Designing an antibody against a HicA family toxin

The target is a HicA family toxin from a type II toxin-antitoxin system of Gammaproteobacteria.

Target sequence: MNAKLDIQKTIEQLQQRKTNLCCEEVKSLLQSLGFEVRDGNRGGHKIFVHRGLPSFLSSSFNCGHGKNPEIKPAYIGKIIQVLKQYHDELEAYLEKTS

Starting antibody Fv: VH: QVQLVESGGGVVQPGRSLRLSCAASGFTFSEYFMHWIRQSPGKGLEWVAIISDDGEVTYYADSVKGRFTISRDNSKNTLYLQMNSLRAEDTAVYYCAKDLDLAYGSETGMDVWGQGTTVTVSS VL: DIQMTQSPSTLSTSVGDRVTITCRASQIINKYLAWYQQKPGKAPKLLIYKASTLQSGVPSRFSGSGSGTEFTLTISSLQPDDFATYYCQQDYGGGTFGQGTKLEIK

In silico complex, binder last:
């Protein structure tokens, strides 16, 4: 499996998404790429980190109340930005762990 | 009473820089996304930038990307727009606006706007 | 970038008329569409958000409809206070505006 093709396909699917994502979908997507998602200092705030990306520190998103709330669409743009910016490090990580 | 007041507009030469400020009051500034919007003379509205509640998520229109930086200081309830490498086409009234919903909500829209500050870029 | 195309650009109409303004997105934006009213010398005012939800304090003669890529603002019976310029805005990816519709007295 080519990790570069998987990352690029994920970026394209997010860019062309027909429905907004909910909190659990975002968490699952990040975890599938090796990110760890943690609770922040207040309810609904989520922080994601990646121990296999030496240049990436952390980023965040907010989840509302309820079972699986939608998130603000701007957070999907941030995730796309992270995938593009750290593409090479992420690709190296995914190839080692596959 | 929710209020937004822009400042820092003026007349500058092309290639120069300007920093706009937006003072917020009457709401919990640190819990909301914020926006900059501009309107050129005789033209429509152009969205410029958005920033998340904690400042970690920023988006820019293609026309300003790489030249403008949106930022915020939640301890001072102030939004900023740093405008570098200014061009004549950046001439506009600049508005700041508050996002409708809390950052952990999913509703969007700009429910409160400032009165605007004018930036003129001319030789 | 998501492009927003508004029509018509200018509409001449009379008090009491039913007015329809349309906005089309270059890709699916779900219901993340807002409508704004702007009068000369004033900041824009939010009328409708999430395609069809009326902002508090906005008269009920204003309504919004649509989802996906095609959206409509309707004024059921135009009042003198409604002569203004109207903008749609997507906030699904970035925040682009339509080019505006100027509503003028016939």
């Amino acid at each position: 499996m080519n990790a570069k093709l998987d990352i690029q396909k994920t970026i394209e699917q997010l860019q062309q998404r027909k429905t907004n994502l909910c909190c659990e979908e975002v968490k699952s997507l990040l975890q599938s790429l090796g990110f760890e998602v943690r609770d922040g200092n207040r309810g609904g705030h989520k922080i994601f980190v990646h121990r296999g990306l030496p240049s990436f520190l952390s980023s965040s998103f907010n989840c509302g109340h309820g079972k699986n709330p939608e998130i603000k669409p701007a957070y999907i743009g941030k995730i796309i930005q992270v995938l593009k910016q750290y593409h090479d490090e992420l690709e190296a990580y995914l190839e080692k762990t596959s | 009473q929710v209020q937004l007041v822009e400042s820092g507009g003026g007349v500058v030469q092309p290639g120069r820089s300007l920093r706009l400020s937006c003072a917020a009051s009457g709401f919990t500034f640190s819990e909301y996304f914020m926006h900059w919007i501009r309107q050129s003379p005789g033209k429509g509205l152009e969205w410029v930038a958005i920033i998340s509640d904690d400042g970690e998520v920023t988006y820019y229109a293609d026309s300003v990307k790489g030249r403008f930086t949106i930022s915020r200081d939640n301890s001072k309830n102030t939004l900023y727009l740093q405008m570098n490498s200014l061009r004549a086409e950046d001439t506009a009234v600049y508005y700041c606006a508050k996002d409708l919903d809390l950052a952990y909500g999913s509703e969007t829209g700009m429910d409160v706007w400032g009165q605007g500050t004018t930036v003129t870029v001319s030789s | 970038d998501i492009q927003m195309t508004q029509s018509p650009s200018t509409l001449s109409t009379s008090v009491g008329d039913r007015v329809t303004i349309t906005c089309r997105a270059s890709q699916i934006i779900n219901k993340y569409l807002a409508w704004y009213q702007q009068k000369p010398g004033k900041a824009p005012k939010l009328l409708i958000y999430k395609a069809s939800t009326l902002q508090s304090g906005v008269p009920s003669r204003f309504s919004g409809s649509g989802s996906g890529t095609e959206f409509t603002l309707t004024i059921s019976s135009l009042q003198p206070d409604d002569f203004a310029t109207y903008y749609c805005q997507q906030d699904y990816g970035g925040g682009t505006f339509g080019q505006g519709t100027k509503l003028e007295i016939k």

All structures and binding outcomes here are predictions, with no experimental measurements behind them. Numbering runs sequentially along each chain; antibody residues are labelled heavy or light, and all others belong to the target.

The starting design surrounds target K72: heavy D99 forms a salt bridge to it, the backbones of heavy L102, G105 and E107 hydrogen-bond to it, and heavy F33 lies against it and Y75. Heavy D53 pairs with target R42, while light Y32 and Y92 meet target N20 and P73.

Trial 1. The variant with heavy D54E, light N30D and light Y92F is predicted to bind more weakly than the starting design. The longer heavy E54 trades a hydrogen bond to H45 for a salt bridge to R42, and light D30 meets R17. Light F92, lacking the hydroxyl, keeps nonpolar contacts but loses hydrogen bonds to R17, T19 and N20. The new contacts apparently do not repay the losses.

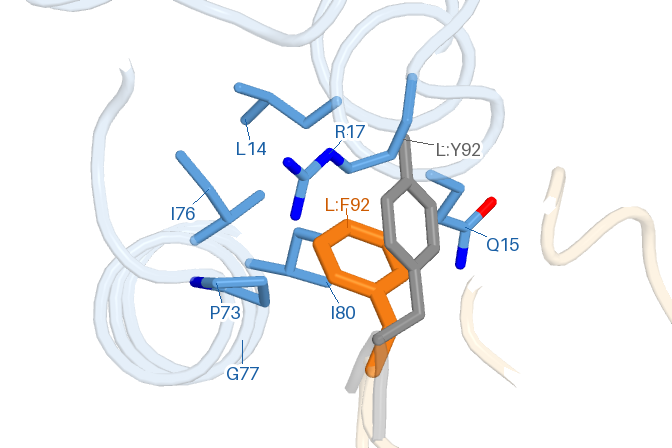
Light Y92F near target Q15, R17 and P73, with the old binder laid onto the new pose (old side chain gray, new orange, target blue). Only one of the repeated predictions is pictured each time, with dashes for its possible hydrogen bonds; only those that persist from model to model count as bonds in the text.

Trial 2. Incorporating heavy D54Q, light I28K and light Y92Q is expected to reduce affinity. Heavy Q54 loses the H45 bond, and light K28 leaves K18, perhaps through repulsion between like charges. Light Q92 contacts K18 and T19 but gives up the aromatic ring's packing against R17, N20 and P73.

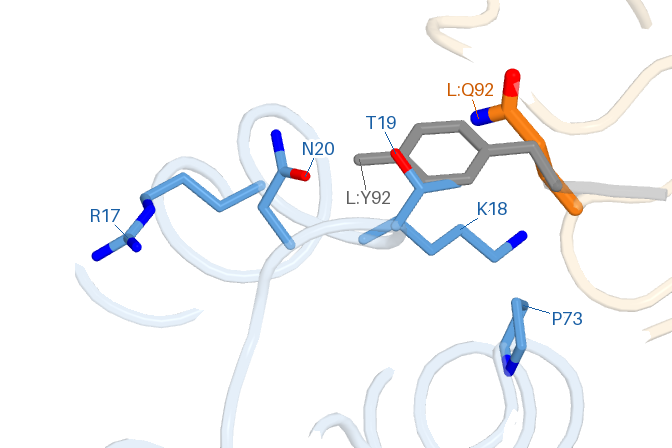
Light Y92Q beside target R17 through N20 and P73.

Trial 3. With heavy D54L, heavy Y59E and light K50H, predicted binding goes down sharply. Previously, heavy D54 bonded to H45, heavy Y59 covered G77 and light K50 grazed E70. Leucine cannot supply that side-chain hydrogen bond, but the variant has no reliable pose in which to check the cause.

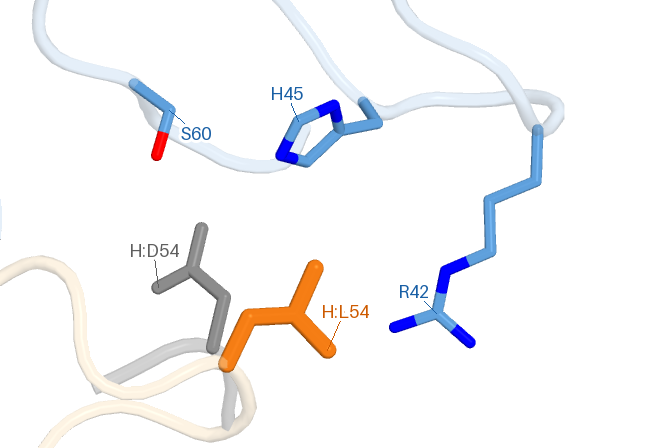
Heavy D54L laid onto the earlier pose, near target R42, H45 and S60.

Trial 4. Modelled binding for heavy F33L with heavy L102E seems weaker than for the current lead. Heavy L33 still touches K72 but loses Y75, suggesting that an aromatic ring spans the pair better. Heavy E102 keeps the backbone bond to K72, which needs no particular side chain. Several light-chain contacts also disappear.

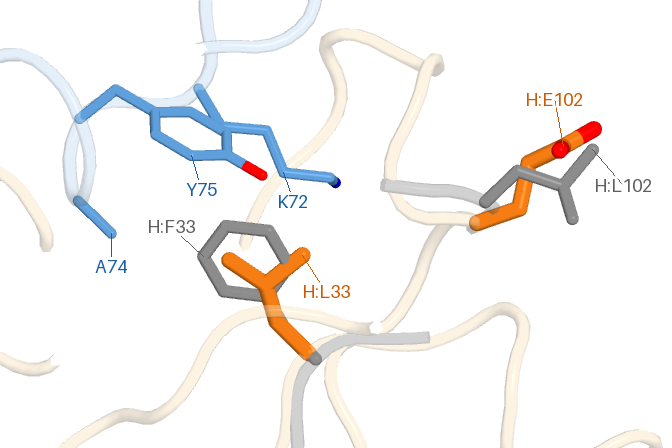
Heavy F33L and L102E around target K72, A74 and Y75.

Trial 5. Built from the current lead, the heavy S52I, D54H and T108M variant is a much weaker predicted binder. It replaces the aspartate bonded to H45 and enlarges two residues that only brushed Y75 and P73. Crowding is plausible, although the new contacts are uncertain.

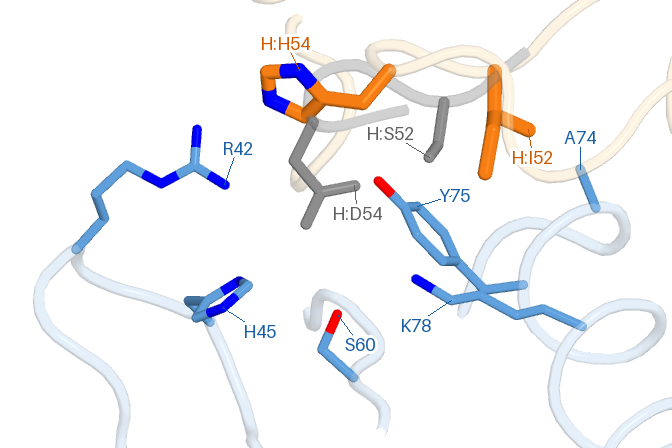
Heavy S52I and D54H near target R42, H45 and Y75.

Trial 6. Incorporating heavy F33R, D101L and E107Q is predicted to reduce affinity greatly. Arginine replaces the ring against K72 and Y75, while two acids near K72 become neutral. No dependable pose emerges, but a more positive pocket probably suits a lysine poorly.

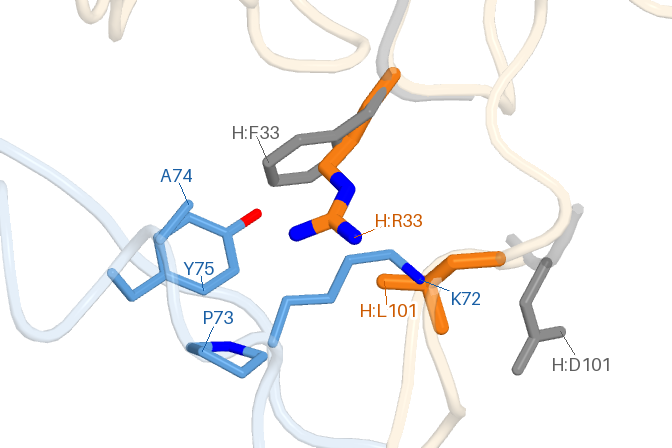
Heavy F33R and D101L laid onto the earlier pose, beside target K72 through Y75.

Trial 7. With heavy Y59W and light Y92W, computed binding goes up. Heavy W59 covers A74 as well as G77, small helix residues that leave room for a broad ring. Light W92 gives up tyrosine's hydrogen bonds but spreads across R17 through N20 and P73, and light K50 gains a salt bridge to E70. Wider packing may explain the gain, though neither change is tested alone. Both carry forward in the current lead.

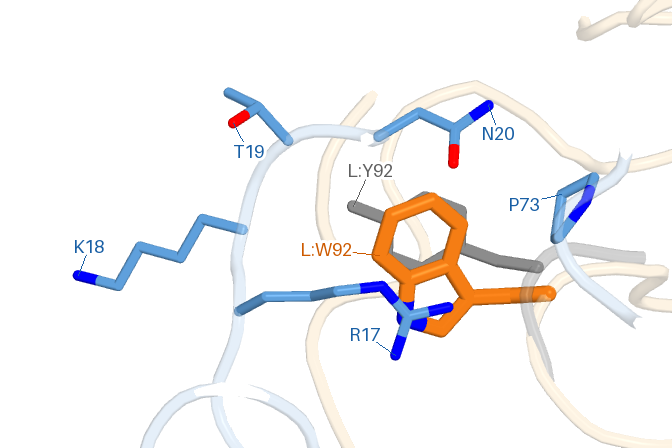
Light Y92W against target R17 through N20 and P73.

Trial 8. Predicted binding for heavy F33L, S52G and V57K seems far weaker than for the current lead. All three original residues touched Y75, heavy S52 only faintly, and heavy V57 also met K78. Less packing around Y75 and a positive charge beside K78 could both hurt, but the variant cannot be placed reliably.

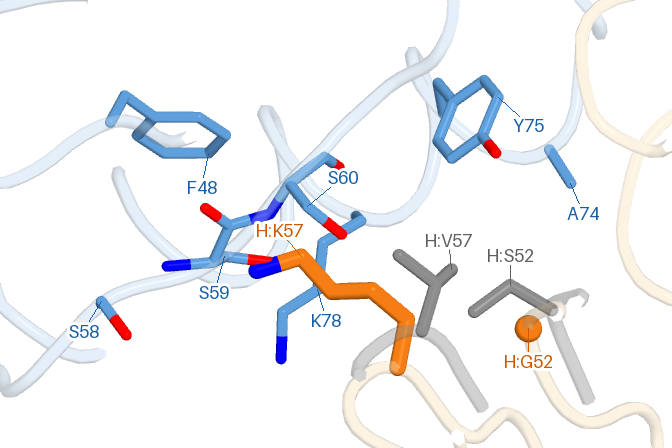
Heavy V57K and S52G laid onto the earlier pose, near target S60, Y75 and K78.

Trial 9. The heavy E56Q and D99N variant is modelled as a much weaker binder than the current lead. Heavy E56 only skimmed S58 through S60 and K78, whereas heavy D99 paired with K72. Amides preserve size while removing charge, so the loss is probably electrostatic. The pose is uncertain, and the two effects cannot be separated.

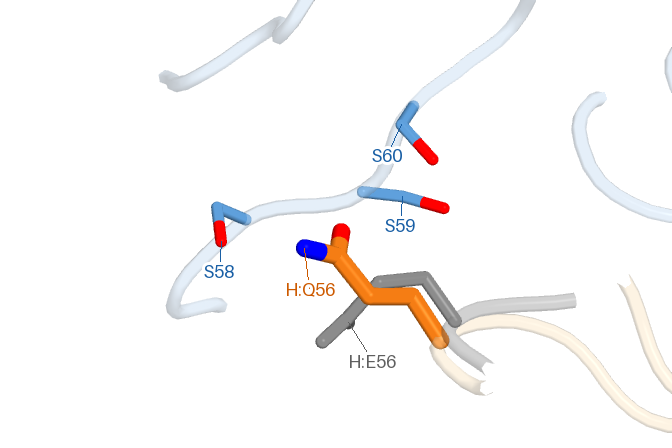
Heavy E56Q laid onto the earlier pose, beside target S58, S59 and S60.

Trial 10. Incorporating heavy A103Q, light I28S and light W92Y is expected to cut affinity sharply. The changes add bulk near N62, K72 and Y75 and shrink two side chains that touched K18. No trustworthy pose results. Since the starting design accommodates light Y92, that reversion alone seems an unlikely explanation.

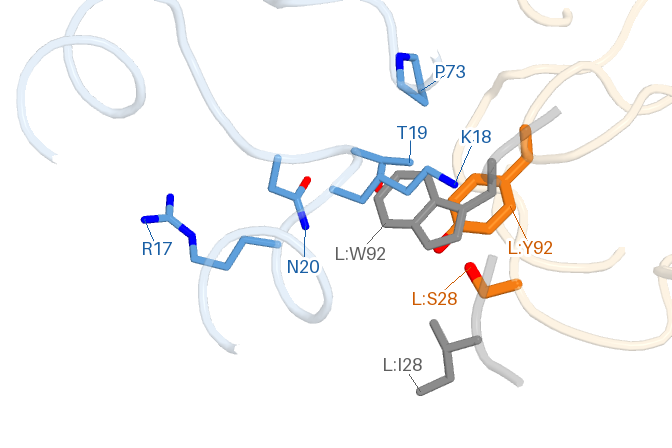
Light W92Y and I28S near target R17 through N20 and P73.

Trial 11. With heavy D53G and E56G, predicted binding falls steeply. Glycine can supply neither the salt bridge from heavy D53 to R42 nor its side-chain bond to N62; heavy E56 had only marginal contacts. Two glycines may also loosen the loop, although the bound arrangement is unresolved.

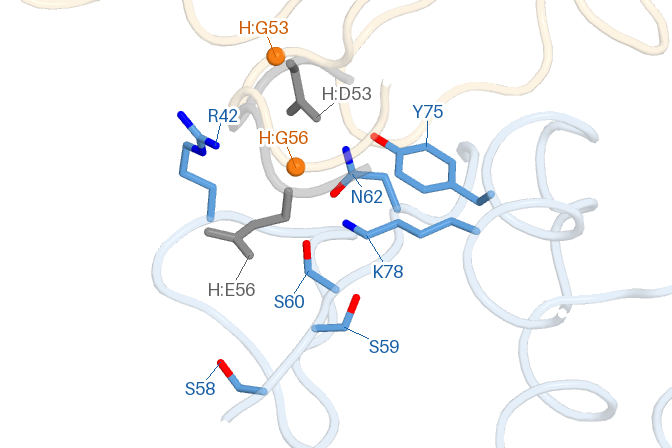
Heavy D53G and E56G near target R42, S60 and N62.

Trial 12. Computed binding for heavy S30W, V57W and G105E seems far weaker than for the current lead. Heavy W30 still only grazes R42, and heavy E105 keeps the backbone bond to K72. Heavy W57 gains A74 and Q81 but leaves Y75. Elsewhere, heavy D54 loses H45, heavy W59 loses G77 and light K50 loses E70, suggesting that added bulk disturbs the fit.

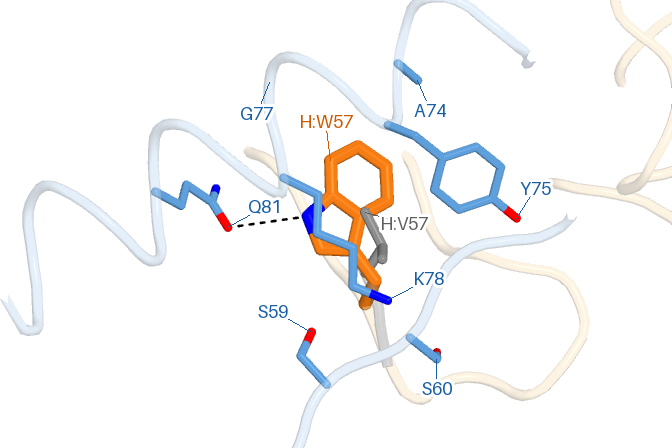
Heavy V57W among target A74, Y75, K78 and Q81.

Trial 13. Built from the current lead, the variant with heavy E56T and light I28D is a far weaker predicted binder. Heavy T56 gains a hydrogen bond to S60, but heavy D54 loses its own. Light D28 makes no stable contact, despite a charge complementary to K18, and light N30 loses its bond to that residue's backbone. Nonpolar packing may serve better beside K18.

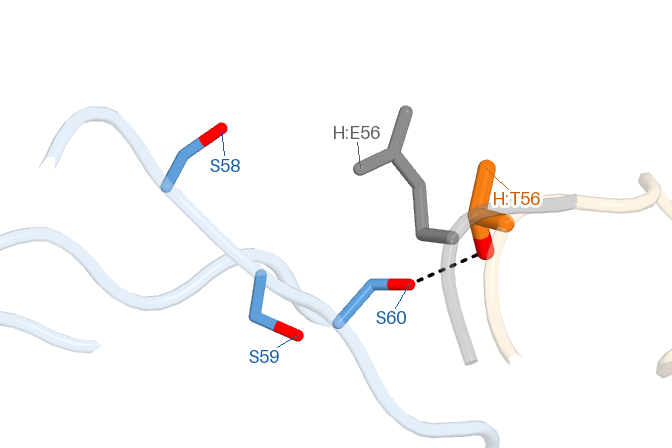
Heavy E56T beside target S58, S59 and S60.

Trial 14. Incorporating heavy W59Y, L102Y and A103G is predicted to lower affinity greatly. Heavy Y59 touches G77 and Q81 but not A74, heavy Y102 retains the backbone bond to K72, and heavy G103 remains peripheral. Light K50 loses its salt bridge. These modest shifts do not explain so large a drop.

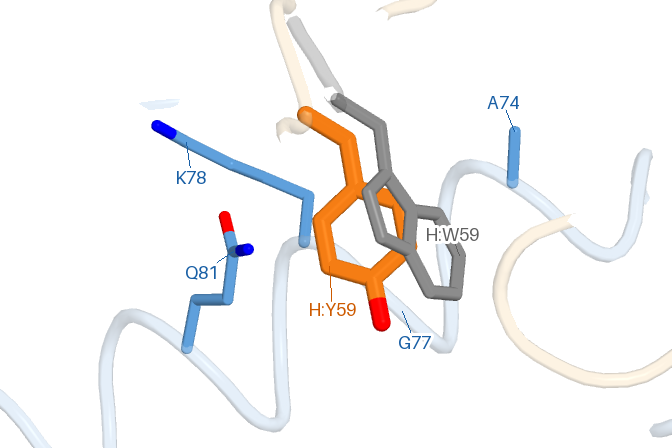
Heavy W59Y near target A74, G77 and Q81.

Trial 15. With heavy D99W and light Y32M, modelled binding goes down sharply. A bulky neutral ring replaces the charge partner of K72, and a flexible chain replaces the tyrosine that met N20, E70 and P73. Either could be costly; no convincing pose shows which.

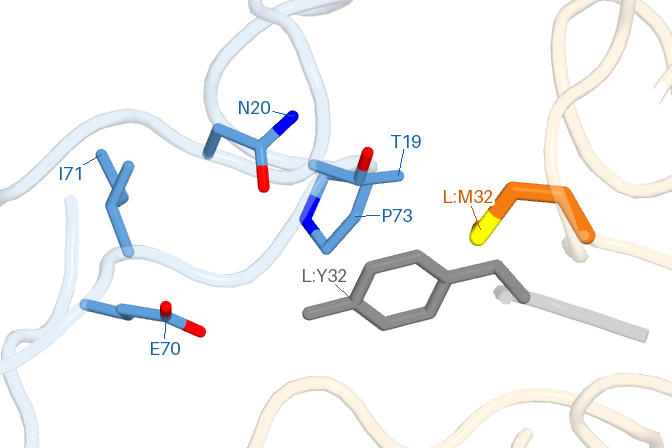
Light Y32M near target N20, E70 and P73.

Trial 16. Predicted binding for heavy T58V, heavy Y104K and light Y32F seems stronger than for the current lead. Heavy V58 newly brushes Q81. Heavy K104 loses tyrosine's hydrogen bond to R42 but lies along N62 and G64, keeping the backbone bond to G64. Light F32 retains packing against N20 and P73 without the hydrogen bonds to N20 and E70. Heavy G105 and light K50 also lose their bonds to the target, so the contacts do not readily explain the gain. All three changes carry forward.

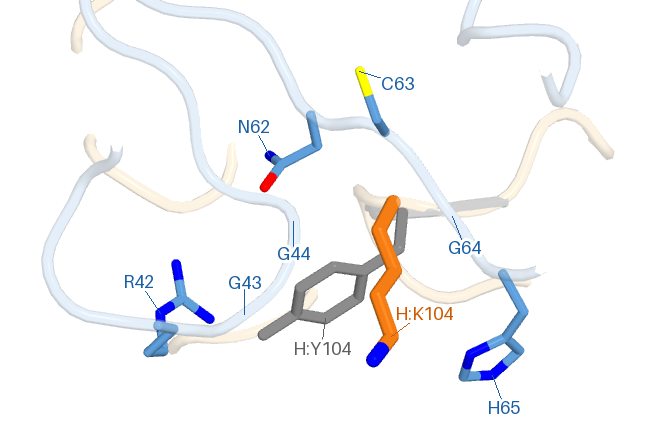
Heavy Y104K near target R42, N62 and G64.

The best design overall comes from trial 16 and carries heavy T58V, Y59W and Y104K with light Y32F and Y92W. Its interface is confidently modelled, and it is predicted to bind better than the start.

Final sequence: VH: QVQLVESGGGVVQPGRSLRLSCAASGFTFSEYFMHWIRQSPGKGLEWVAIISDDGEVVWYADSVKGRFTISRDNSKNTLYLQMNSLRAEDTAVYYCAKDLDLAKGSETGMDVWGQGTTVTVSS VL: DIQMTQSPSTLSTSVGDRVTITCRASQIINKFLAWYQQKPGKAPKLLIYKASTLQSGVPSRFSGSGSGTEFTLTISSLQPDDFATYYCQQDWGGGTFGQGTKLEIK

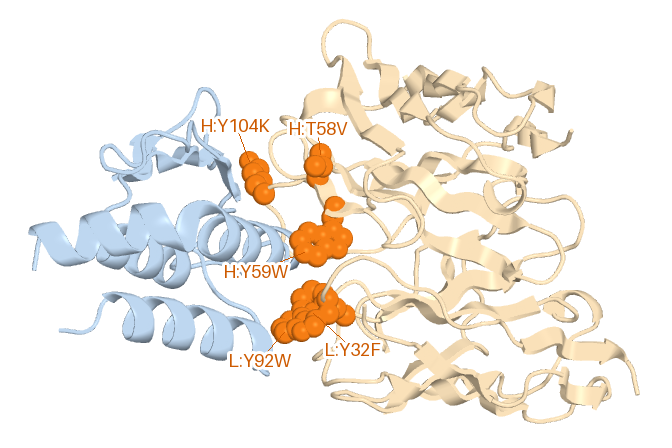
The final complex, with the target pale blue, the binder pale orange and side chains that differ from the start as orange spheres.

The predictions favor an acidic pocket for target K72, formed by heavy D99 and the backbones of heavy L102 and E107, with aromatic heavy F33 alongside. They favor aspartates at heavy 53 and 54, facing R42, N62, H45 and S60, and a compact nonpolar residue at heavy 57 against Y75 and K78. Broad rings suit heavy 59 over G77 and light 92 across the R17 to N20 loop and P73. Nonpolar light I28 suits K18, light 32 can keep its ring without the hydroxyl, and heavy 104 accepts lysine while holding G64 through its backbone.

Because every trial combines changes, these preferences are inferences. They argue against neutralizing the acids facing K72 and R42, placing bulk or positive charge at heavy 57, and making light 28 polar or charged.